The target is a serine protease from Bacillus.

Target sequence: MAKKVKPLSKYLKDFQTKVVIGDDGRTKVANTKSGTIQFDCLYITFGGSSCTGTLIAPNKILTNGHCVYNTASRSYSEKGTVYPGMNDSTAVNGSAKMTEFYVPSGYINTGASQYDFAVIKTDTNIGNTVGYRSIRQVTNLTGTTIKISGYPGDKMRSTGKVSQWEMSGPVTREDTNLAYYTIDTFSGNSGSAMLDQNQQIVGVHNAGYSNGTINGGPKATAAFVEFINYAKAQKK

Starting binder, a minibinder of 81 residues: QETFYIFKWFVRKIRKLYEKYPNATEKEIYKIFLKDFNKEFGDEDLNFDEESIEDLFEFFLNDFEHYKEYKKDKNYRYILE

The predicted pose of the binder on its target:
Amino acid sequence: MAKKVKPLSKYLKDFQTKVVIGDDGRTKVANTKSGTIQFDCLYITFGGSSCTGTLIAPNKILTNGHCVYNTASRSYSEKGTVYPGMNDSTAVNGSAKMTEFYVPSGYINTGASQYDFAVIKTDTNIGNTVGYRSIRQVTNLTGTTIKISGYPGDKMRSTGKVSQWEMSGPVTREDTNLAYYTIDTFSGNSGSAMLDQNQQIVGVHNAGYSNGTINGGPKATAAFVEFINYAKAQKK
Amino acid sequence: QETFYIFKWFVRKIRKLYEKYPNATEKEIYKIFLKDFNKEFGDEDLNFDEESIEDLFEFFLNDFEHYKEYKKDKNYRYILE
């Protein structure tokens, strides 16, 4: 019997790397079925773990490096399935298989947060059906309002449903490469886009910081955009 | 990630049941799955009603079917690598 472990209490304590800060300000995204409107992806899974990603081209998805590459084992994640706009455990917008991972060498070599982004290629052009978002290169974000939208694991546990949740809030501080905010997140939000008020991507959420008192991730710097444009141009 | 223990259990359990009962129908598999789920998690404070358990089962079964297709296609893997 696999249950002798304290699996519930153990996974409930995994929140210190991505955290709800104070009262939970997240709201559920209802009606994620798409016609021609872009939605954030959604649920990147193999083996039962998940991250969030965002379609950025017909067959390319932006996420975190740590979702697809393990620096400790020096290996890529097994490929899985992407579900745009997953609605209460129903793939209302279909799915696509992952075929390639593009991970910056800086992440492979260091695991550093400033490089913690990646692109997934899909087997179909599902982004032509569900839409995809553009990226806006930025230098400074402090004081601007962003939205984080994704598939947090704590909501999956508490509701029994794979559902999208989001919260907006200001970027409260930043350094050259990273933006920080008190927007609530949890494991599963890895790879959620930082969306500006025009719904353009200005970065990706990757982790909690400062002993779980703030969240953050890499901004869409020139280096980030250069890598993403390289990945978008790959046909294989 | 320990956050996803219950969902990893879903994935592994579905694979194990189909390995053990390769000719079983989905309904037959789900009946066993639900029994095993309740045995494994029945004493835990989960807010999972039976409809939610069945929805998650269907979701992870669909993901397992995609995985099986991926594993069968050795040419697909070699072409992409």
């Amino acid at each position: 019997m696999a249950k002798k472990v304290k699996p519930l209490s153990k996974y409930l304590k995994d929140f210190q790397t991505k955290v709800v800060i104070g009262d939970d300000g997240r709201t559920k995204v209802a009606n994620t079925k798409s016609g021609t409107i872009q939605f954030d992806c959604l649920y990147i899974t193999f083996g039962g773990s998940s991250c969030t990603g965002t379609l950025i081209a017909p067959n390319k998805i932006l996420t975190n490096g740590h979702c697809v590459y393990n620096t400790a084992s020096r290996s890529y994640s097994e490929k899985g399935t992407v579900y745009p706009g997953m609605n209460d455990s129903t793939a209302v917008n279909g799915s696509a298989k992952m075929t390639e991972f593009y991970v910056p060498s800086g992440y492979i070599n260091t695991g550093a947060s400033q490089y913690d982004f990646a692109v997934i290629k899909t087997d179909t052009n599902i982004g032509n059906t569900v839409g995809y978002r553009s990226i806006r290169q930025v230098t400074n974000l402090t004081g601007t309002t962003i939205k984080i939208s994704g598939y947090p694991g704590d909501k999956m546990r508490s509701t029994g449903k794979v559902s999208q949740w989001e919260m907006s809030g200001p970027v409260t501080r930043e350094d050259t490469n990273l933006a920080y905010y008190t927007i609530d997140t949890f494991s599963g939000n890895s790879g959620s886009a930082m969306l500006d008020q025009n719904q353009q991507i200005v970065g990706v959420h990757n982790a909690g910081y400062s002993n779980g008192t703030i969240n953050g991730g890499p901004k869409a710097t020139a280096a980030f955009v250069e890598f993403i444009n390289y990945a978008k141009a790959q046909k294989k | 990630q320990e956050t996803f223990y219950i969902f990893k259990w879903f994935v592994r359990k579905i694979r194990k049941l189909y390995e053990k009962y390769p000719n079983a129908t989905e309904k037959e598999i789900y009946k066993i799955f639900l029994k095993d789920f309740n045995k494994e998690f029945g004493d835990e404070d989960l807010n999972f009603d039976e409809e939610s358990i069945e929805d998650l089962f269907e979701f992870f079964l669909n993901d397992f079917e995609h995985y099986k297709e991926y594993k069968k296609d050795k040419n697909y893997r070699y072409i992409l690598e």

All the structures here, and every gain, loss or tie, are computational estimates rather than measurements.

Trial 1 made one substitution in the starting design, F59I, on the binder's third helix. Probably, F59I left the binder holding the target far more tightly, so it became the best design so far. The old phenylalanine lay against the target's Y43, Y83 and M86. Isoleucine kept Y83 and M86, gave up Y43, reached S89, and its backbone formed a hydrogen bond with Y83. The binder also shifted, bringing its I6 onto R157 and its F48 onto T159. My inference is that this patch prefers a greasy side chain less bulky than phenylalanine.

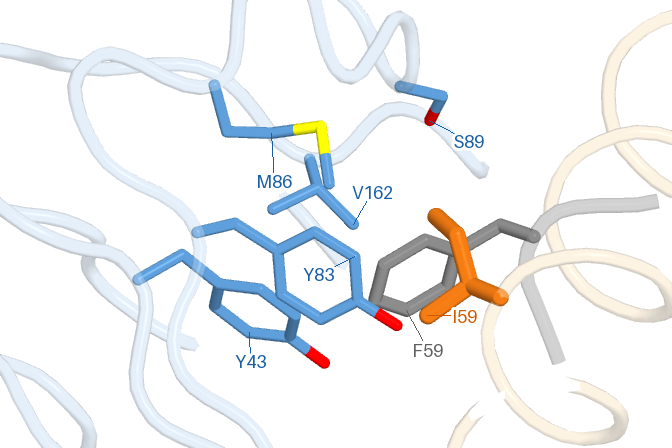
Close-up of F59I, with the old side chain in gray, the new one in orange and the target's Y43, Y83, M86, S89 and V162 in blue. The close-ups each come from a single predicted structure, whose polar contacts are dashed; the description keeps to bonds found in a majority of the models.

Trial 2 paired L56H, also on helix 3, with E81I at the binder's very last residue. Binding was evaluated computationally for the pair, which hurt it badly in the prediction, and the best design stayed as it was. Leucine 56 had rested on the target's G160; histidine turned to S89 instead, with a hydrogen bond. At the tail, the contact moved from Y230 to F227. Meanwhile the binder's T3 lost G153 and F186, and its F4 lost S49. Replacing a greasy residue with a polar one at 56 may have contributed, but the two changes can't be separated.

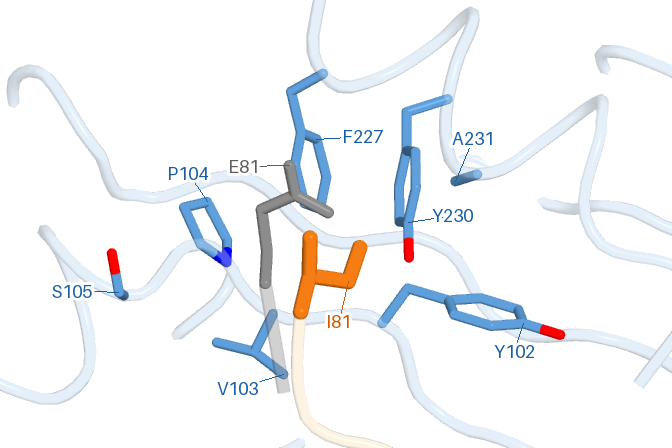
Close-up of E81I, showing the target's Y102, V103, P104, S105, F227, Y230 and A231.

Trial 3 combined S52H on helix 3 with I79L on helix 4. If the pair had gone ahead, the best design so far would have been the much better binder by prediction, so neither was kept. Histidine 52 actually gained contacts: it stayed on G160, hydrogen-bonded to that residue's backbone and touched K161. Leucine 79 lost a backbone-to-backbone hydrogen bond with F101 and only grazed E100. At the other end, the binder's E2 picked up S50, C51 and the target's own H66, while T3 and F4 lost earlier contacts. Histidine's extra size beside G160 is a possible reason, though I79L may share the blame.

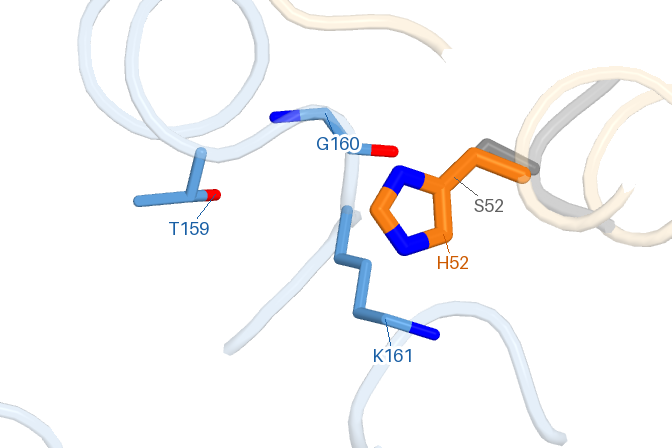
Close-up of S52H, with the target's T159, G160 and K161.

Trial 4 was a single substitution, F48N, in the loop before helix 3. As a result of F48N, predicted affinity decreased sharply, and the best design so far was unchanged. Phenylalanine 48 had covered the target's R157, T159 and G160. Asparagine left all three and merely brushed K4 and V5. New contacts from E2 to S50 and S187, and from T3 to S49, didn't rescue the design. The likely reason is that a small polar side chain can't replace the broad aromatic surface lost here.

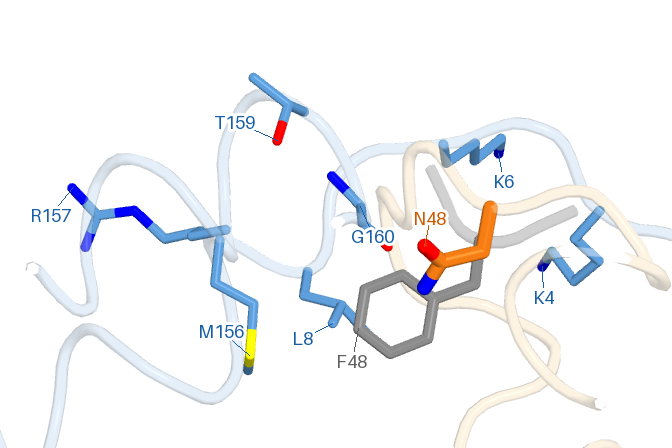
Close-up of F48N, with the target's K4, K6, L8, M156, R157, T159 and G160.

Trial 5 joined F4I on the first helix to S52N on the third. Logged for F4I with S52N, affinity for the target was predicted to have worsened, and both were dropped. Phenylalanine 4 had touched the target's S49, S50, G153 and S187. Isoleucine left that whole group for D14, where its backbone made a hydrogen bond. Asparagine 52 stayed against G160, much as serine had. The binder's F7 exchanged R157 for V162, and F48 lost T159. Losing the larger aromatic at position 4 could explain the drop, but S52N was there too.

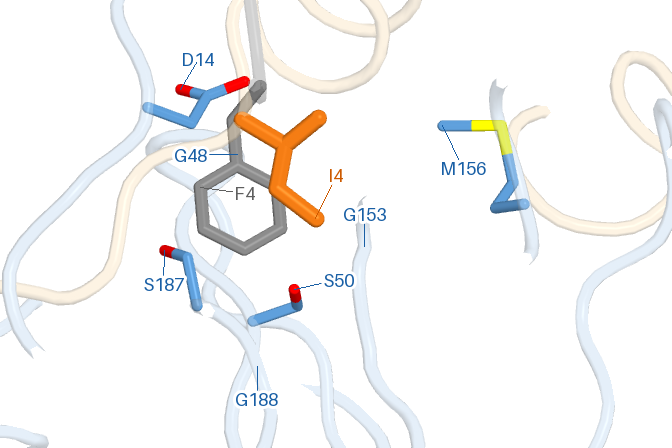
Close-up of F4I, with the target's D14, G48, S50, G153, M156, S187 and G188.

Trial 6 reversed two charges on helix 3, with E51R and E69R. The interface with the target after these substitutions was plausibly far less stable, according to the model, and the best design stood. Glutamate 69 had formed a salt bridge with the target's K97, while glutamate 51 only skimmed K161. With both arginines in place, the model couldn't settle on a trustworthy docking, so there are no new contacts to interpret. The simplest inference is charge: each substitution put a positive side chain where the earlier pose had a lysine nearby.

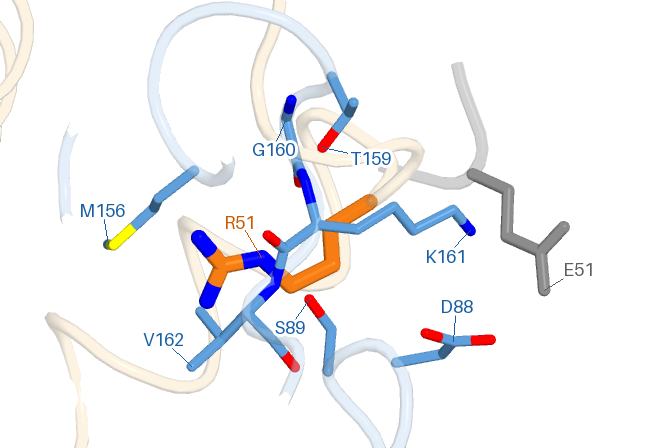
Close-up of E51R laid onto the earlier design's pose, with the target's D88, S89, M156, T159, G160, K161 and V162.

Trial 7 put K8M on helix 1 together with F60W on helix 3. Probably, the pair left the binder holding the target far less tightly, and it went no further. Methionine 8 kept lysine's contact with the target's G48. Tryptophan 60 turned a glancing touch into real packing on T45, G47 and G48, and the binder's D63 found a hydrogen bond to T45. Against that, T3 lost F186, and both I6 and F7 lost R157. The local contacts look better, if anything, so they don't account for so large a loss.

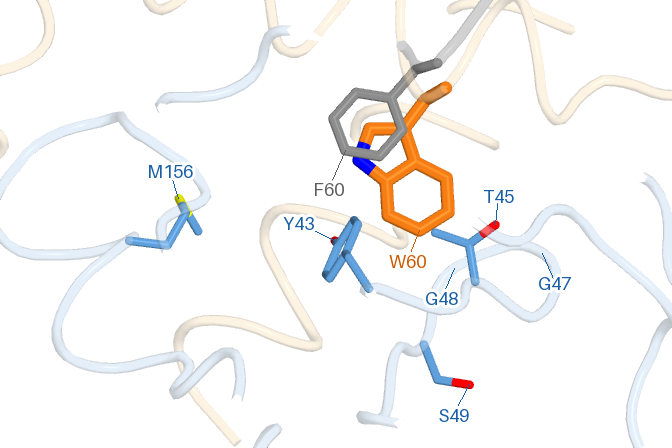
Close-up of F60W, with the target's Y43, T45, G47, G48, S49 and M156.

Trial 8 tested F7V alone, on helix 1. Binding was evaluated by prediction for F7V, which hurt it, and the phenylalanine stayed. F7 had packed against the target's G48, M156 and R157. Valine held on to G48 and M156 but lost R157. Around it the binder shifted: L46 moved onto R157 and I6 onto M156, while T3 lost F186 and F48 lost T159. A reasonable inference is that valine is too short to fill the space phenylalanine had occupied.

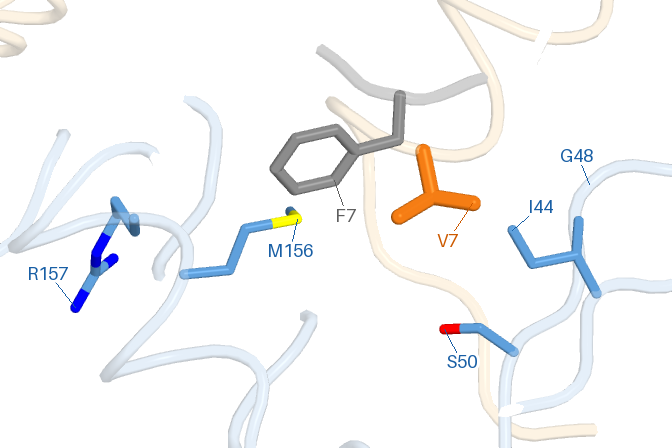
Close-up of F7V, with the target's I44, G48, S50, M156 and R157.

Trial 9 brought together F48W in the loop and L56I on helix 3. If this pair went ahead, the best design so far would be outperformed as a binder of the target, the model predicted, and both substitutions were carried forward. Tryptophan 48 stayed on G160 and formed a hydrogen bond with the backbone of R157, though it gave up packing on R157 and T159. Isoleucine 56 rested on G160 just as leucine had. Nearby, the binder's L46 packed on R157, the backbone of D45 hydrogen-bonded to it, and F7 reached V162. Tryptophan offers aromatic bulk plus a polar group, which may be what helped, but L56I could have contributed.

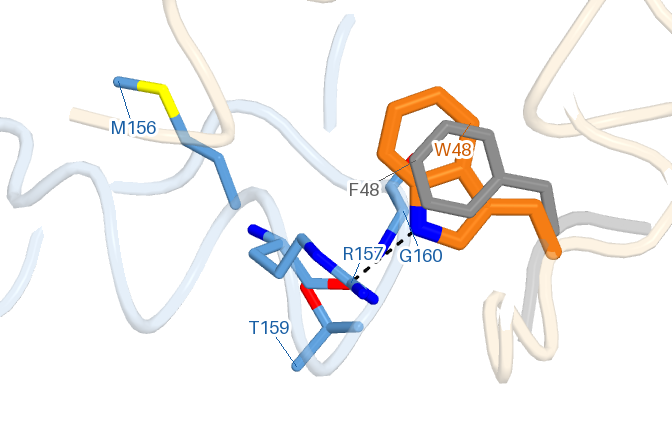
Close-up of F48W, with the target's M156, R157, T159 and G160.

Trial 10 neutralized two acids on helix 3, with D55N and D63N. As a result of the two together, predicted affinity held, about level with the best design, which was kept. Aspartate 55 had a salt bridge with the target's K161; asparagine merely grazed D88 and S89. Asparagine 63 kept the hydrogen bond to T81, added one to the backbone of T45 and packed on F46. The binder's first two residues also gained hydrogen bonds, while F4 and F7 lost some packing. Perhaps the new hydrogen bonds made up for the missing salt bridge.

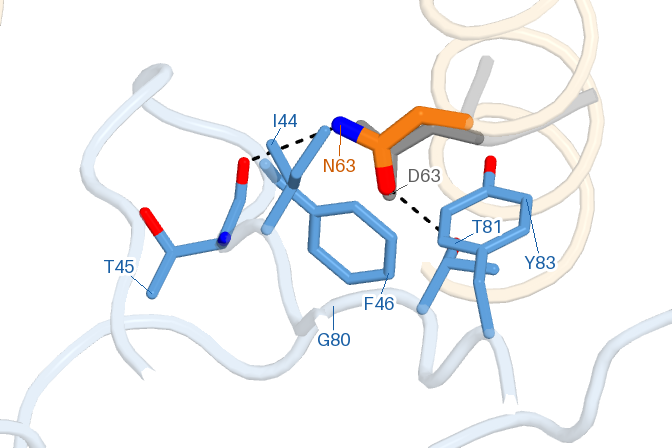
Close-up of D63N, with the target's I44, T45, F46, G80, T81 and Y83.

Trial 11 set L46K in the loop beside D63S on helix 3. Logged for L46K with D63S, affinity for the target was predicted to be much worse, and the best design remained. Leucine 46 had packed on the target's R157, and aspartate 63 had hydrogen-bonded to T81. The model found no dependable docking for the variant, so what replaced those contacts is unknown. One likely problem is that lysine 46 would bring a positive charge toward R157, but D63S can't be ruled out.

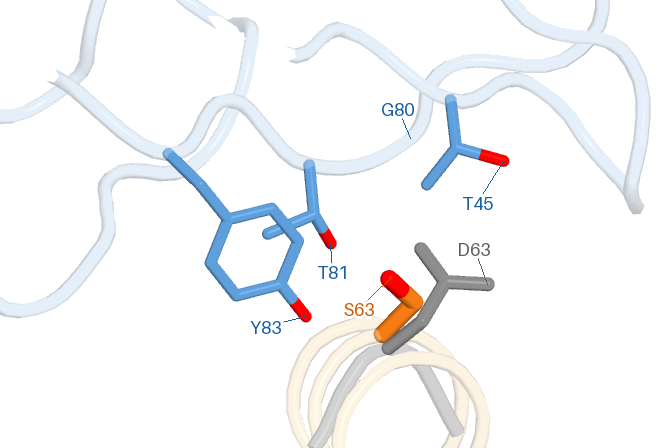
Close-up of D63S laid onto the earlier design's pose, with the target's T45, G80, T81 and Y83.

Trial 12 combined H66E on helix 3 with E81V at the tail. The interface with the target after these substitutions was plausibly less stable, by prediction, and neither was adopted. The binder's H66 had hydrogen-bonded to T81 and packed on T81 and K97. Glutamate 66 held no lasting contact, and position 81 hardly mattered at the interface before or after. The binder also lost D45's hydrogen bond to R157, D55's salt bridge to K161 and D63's packing on T81. A negative charge might have seemed suited to K97, but the model didn't place it there. The lost histidine contacts may explain the drop.

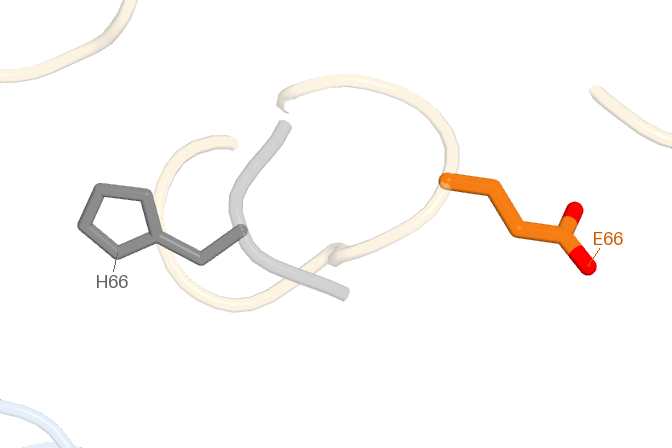
Close-up of H66E, with the old binder laid onto the new pose and no target residue near enough to be drawn.

Trial 13 trimmed helix 4 with R77Q and L80A. Probably, the pair left the binder holding the target about as tightly, so the best design was retained. Residue 77 had no steady contact in either form. Leucine 80 had packed on the target's K79, E100 and F101, with a backbone hydrogen bond to Y76; alanine kept none of this. The inference is that those contacts were adding little to the predicted binding.

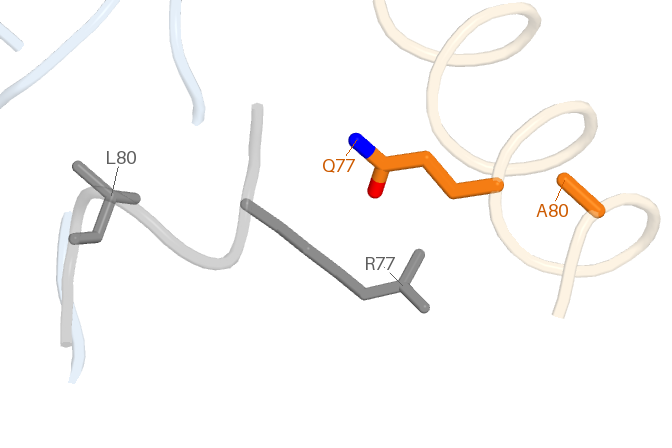
Close-up of L80A and R77Q, with the old binder laid onto the new pose and no target residue near enough to be drawn.

Trial 14 changed both ends of the chain, with Q1M and I79K. Binding was evaluated by prediction for the pair, which neither helped nor hurt it noticeably, and the best design stayed put. Methionine 1 gained a backbone hydrogen bond to the target's R157, where glutamine had only skimmed S187. Isoleucine 79 had packed on E100; lysine just grazed Y76, E100 and F101. The binder's D45 also formed a salt bridge with R157. Gains at one end may have balanced the loss at the other.

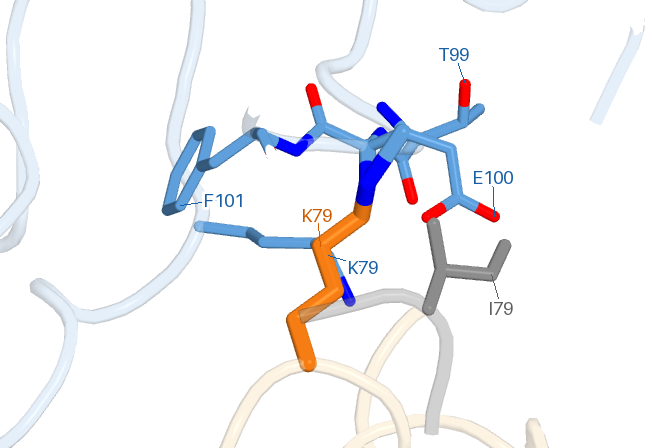
Close-up of I79K, with the target's K79, T99, E100 and F101.

Trial 15 returned to helix 1 with F7M. If F7M had gone ahead, the best design so far would have been roughly matched as a binder of the target, by prediction, so it wasn't replaced. Methionine kept G48 and M156 but lost V162. Elsewhere, D45 lost its hydrogen bond to R157, and D63 its packing on T81. Methionine is long and greasy, which may be why it stood in for phenylalanine better than valine did.

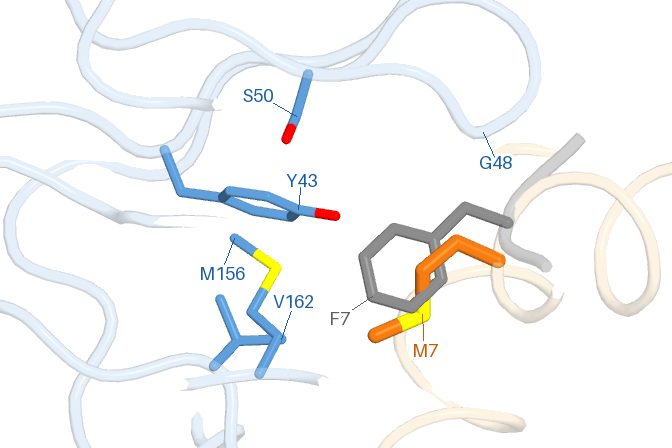
Close-up of F7M, with the target's Y43, G48, S50, M156 and V162.

The overall best is therefore the design from trial 9, carrying F59I, F48W and L56I. It is predicted to bind far better than the starting design.

Final binder: QETFYIFKWFVRKIRKLYEKYPNATEKEIYKIFLKDFNKEFGDEDLNWDEESIEDIFEIFLNDFEHYKEYKKDKNYRYILE

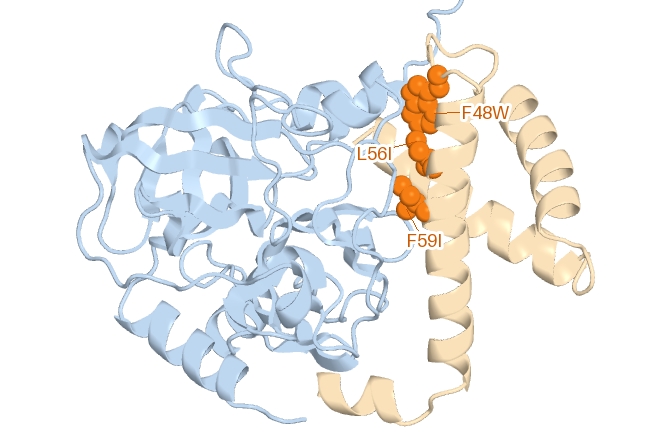
The whole final complex, with the target in pale blue, the binder in pale orange and the side chains that differ from the start as orange spheres.

So what does this target want from a binder? The predictions favor a greasy core on helices 1 and 3. At position 59, isoleucine suits the patch around Y83 and M86 better than phenylalanine. Position 7 needs length as well as grease against G48 and M156: phenylalanine or methionine, not valine. Position 4 probably wants its phenylalanine.

Beside R157 and G160, position 48 needs a large aromatic, and asparagine there is to be avoided. Tryptophan looks best, though it arrived with L56I. Position 56 seems to want a greasy side chain, and position 52 a small one, but both lessons come from paired substitutions.

Around the edge, the target shows positive charge at K97, R157 and K161. The predictions favor keeping glutamate at 69 and warn against adding positive charge at 51, 69 or 46, again with the doubt that paired changes bring. Position 63 tolerates aspartate or asparagine, both able to hydrogen-bond with T81, and histidine looks the safer choice at 66. Helix 4 appears more forgiving: losing leucine 80's contacts cost little, so effort is better spent on helices 1 and 3 and the loop between them.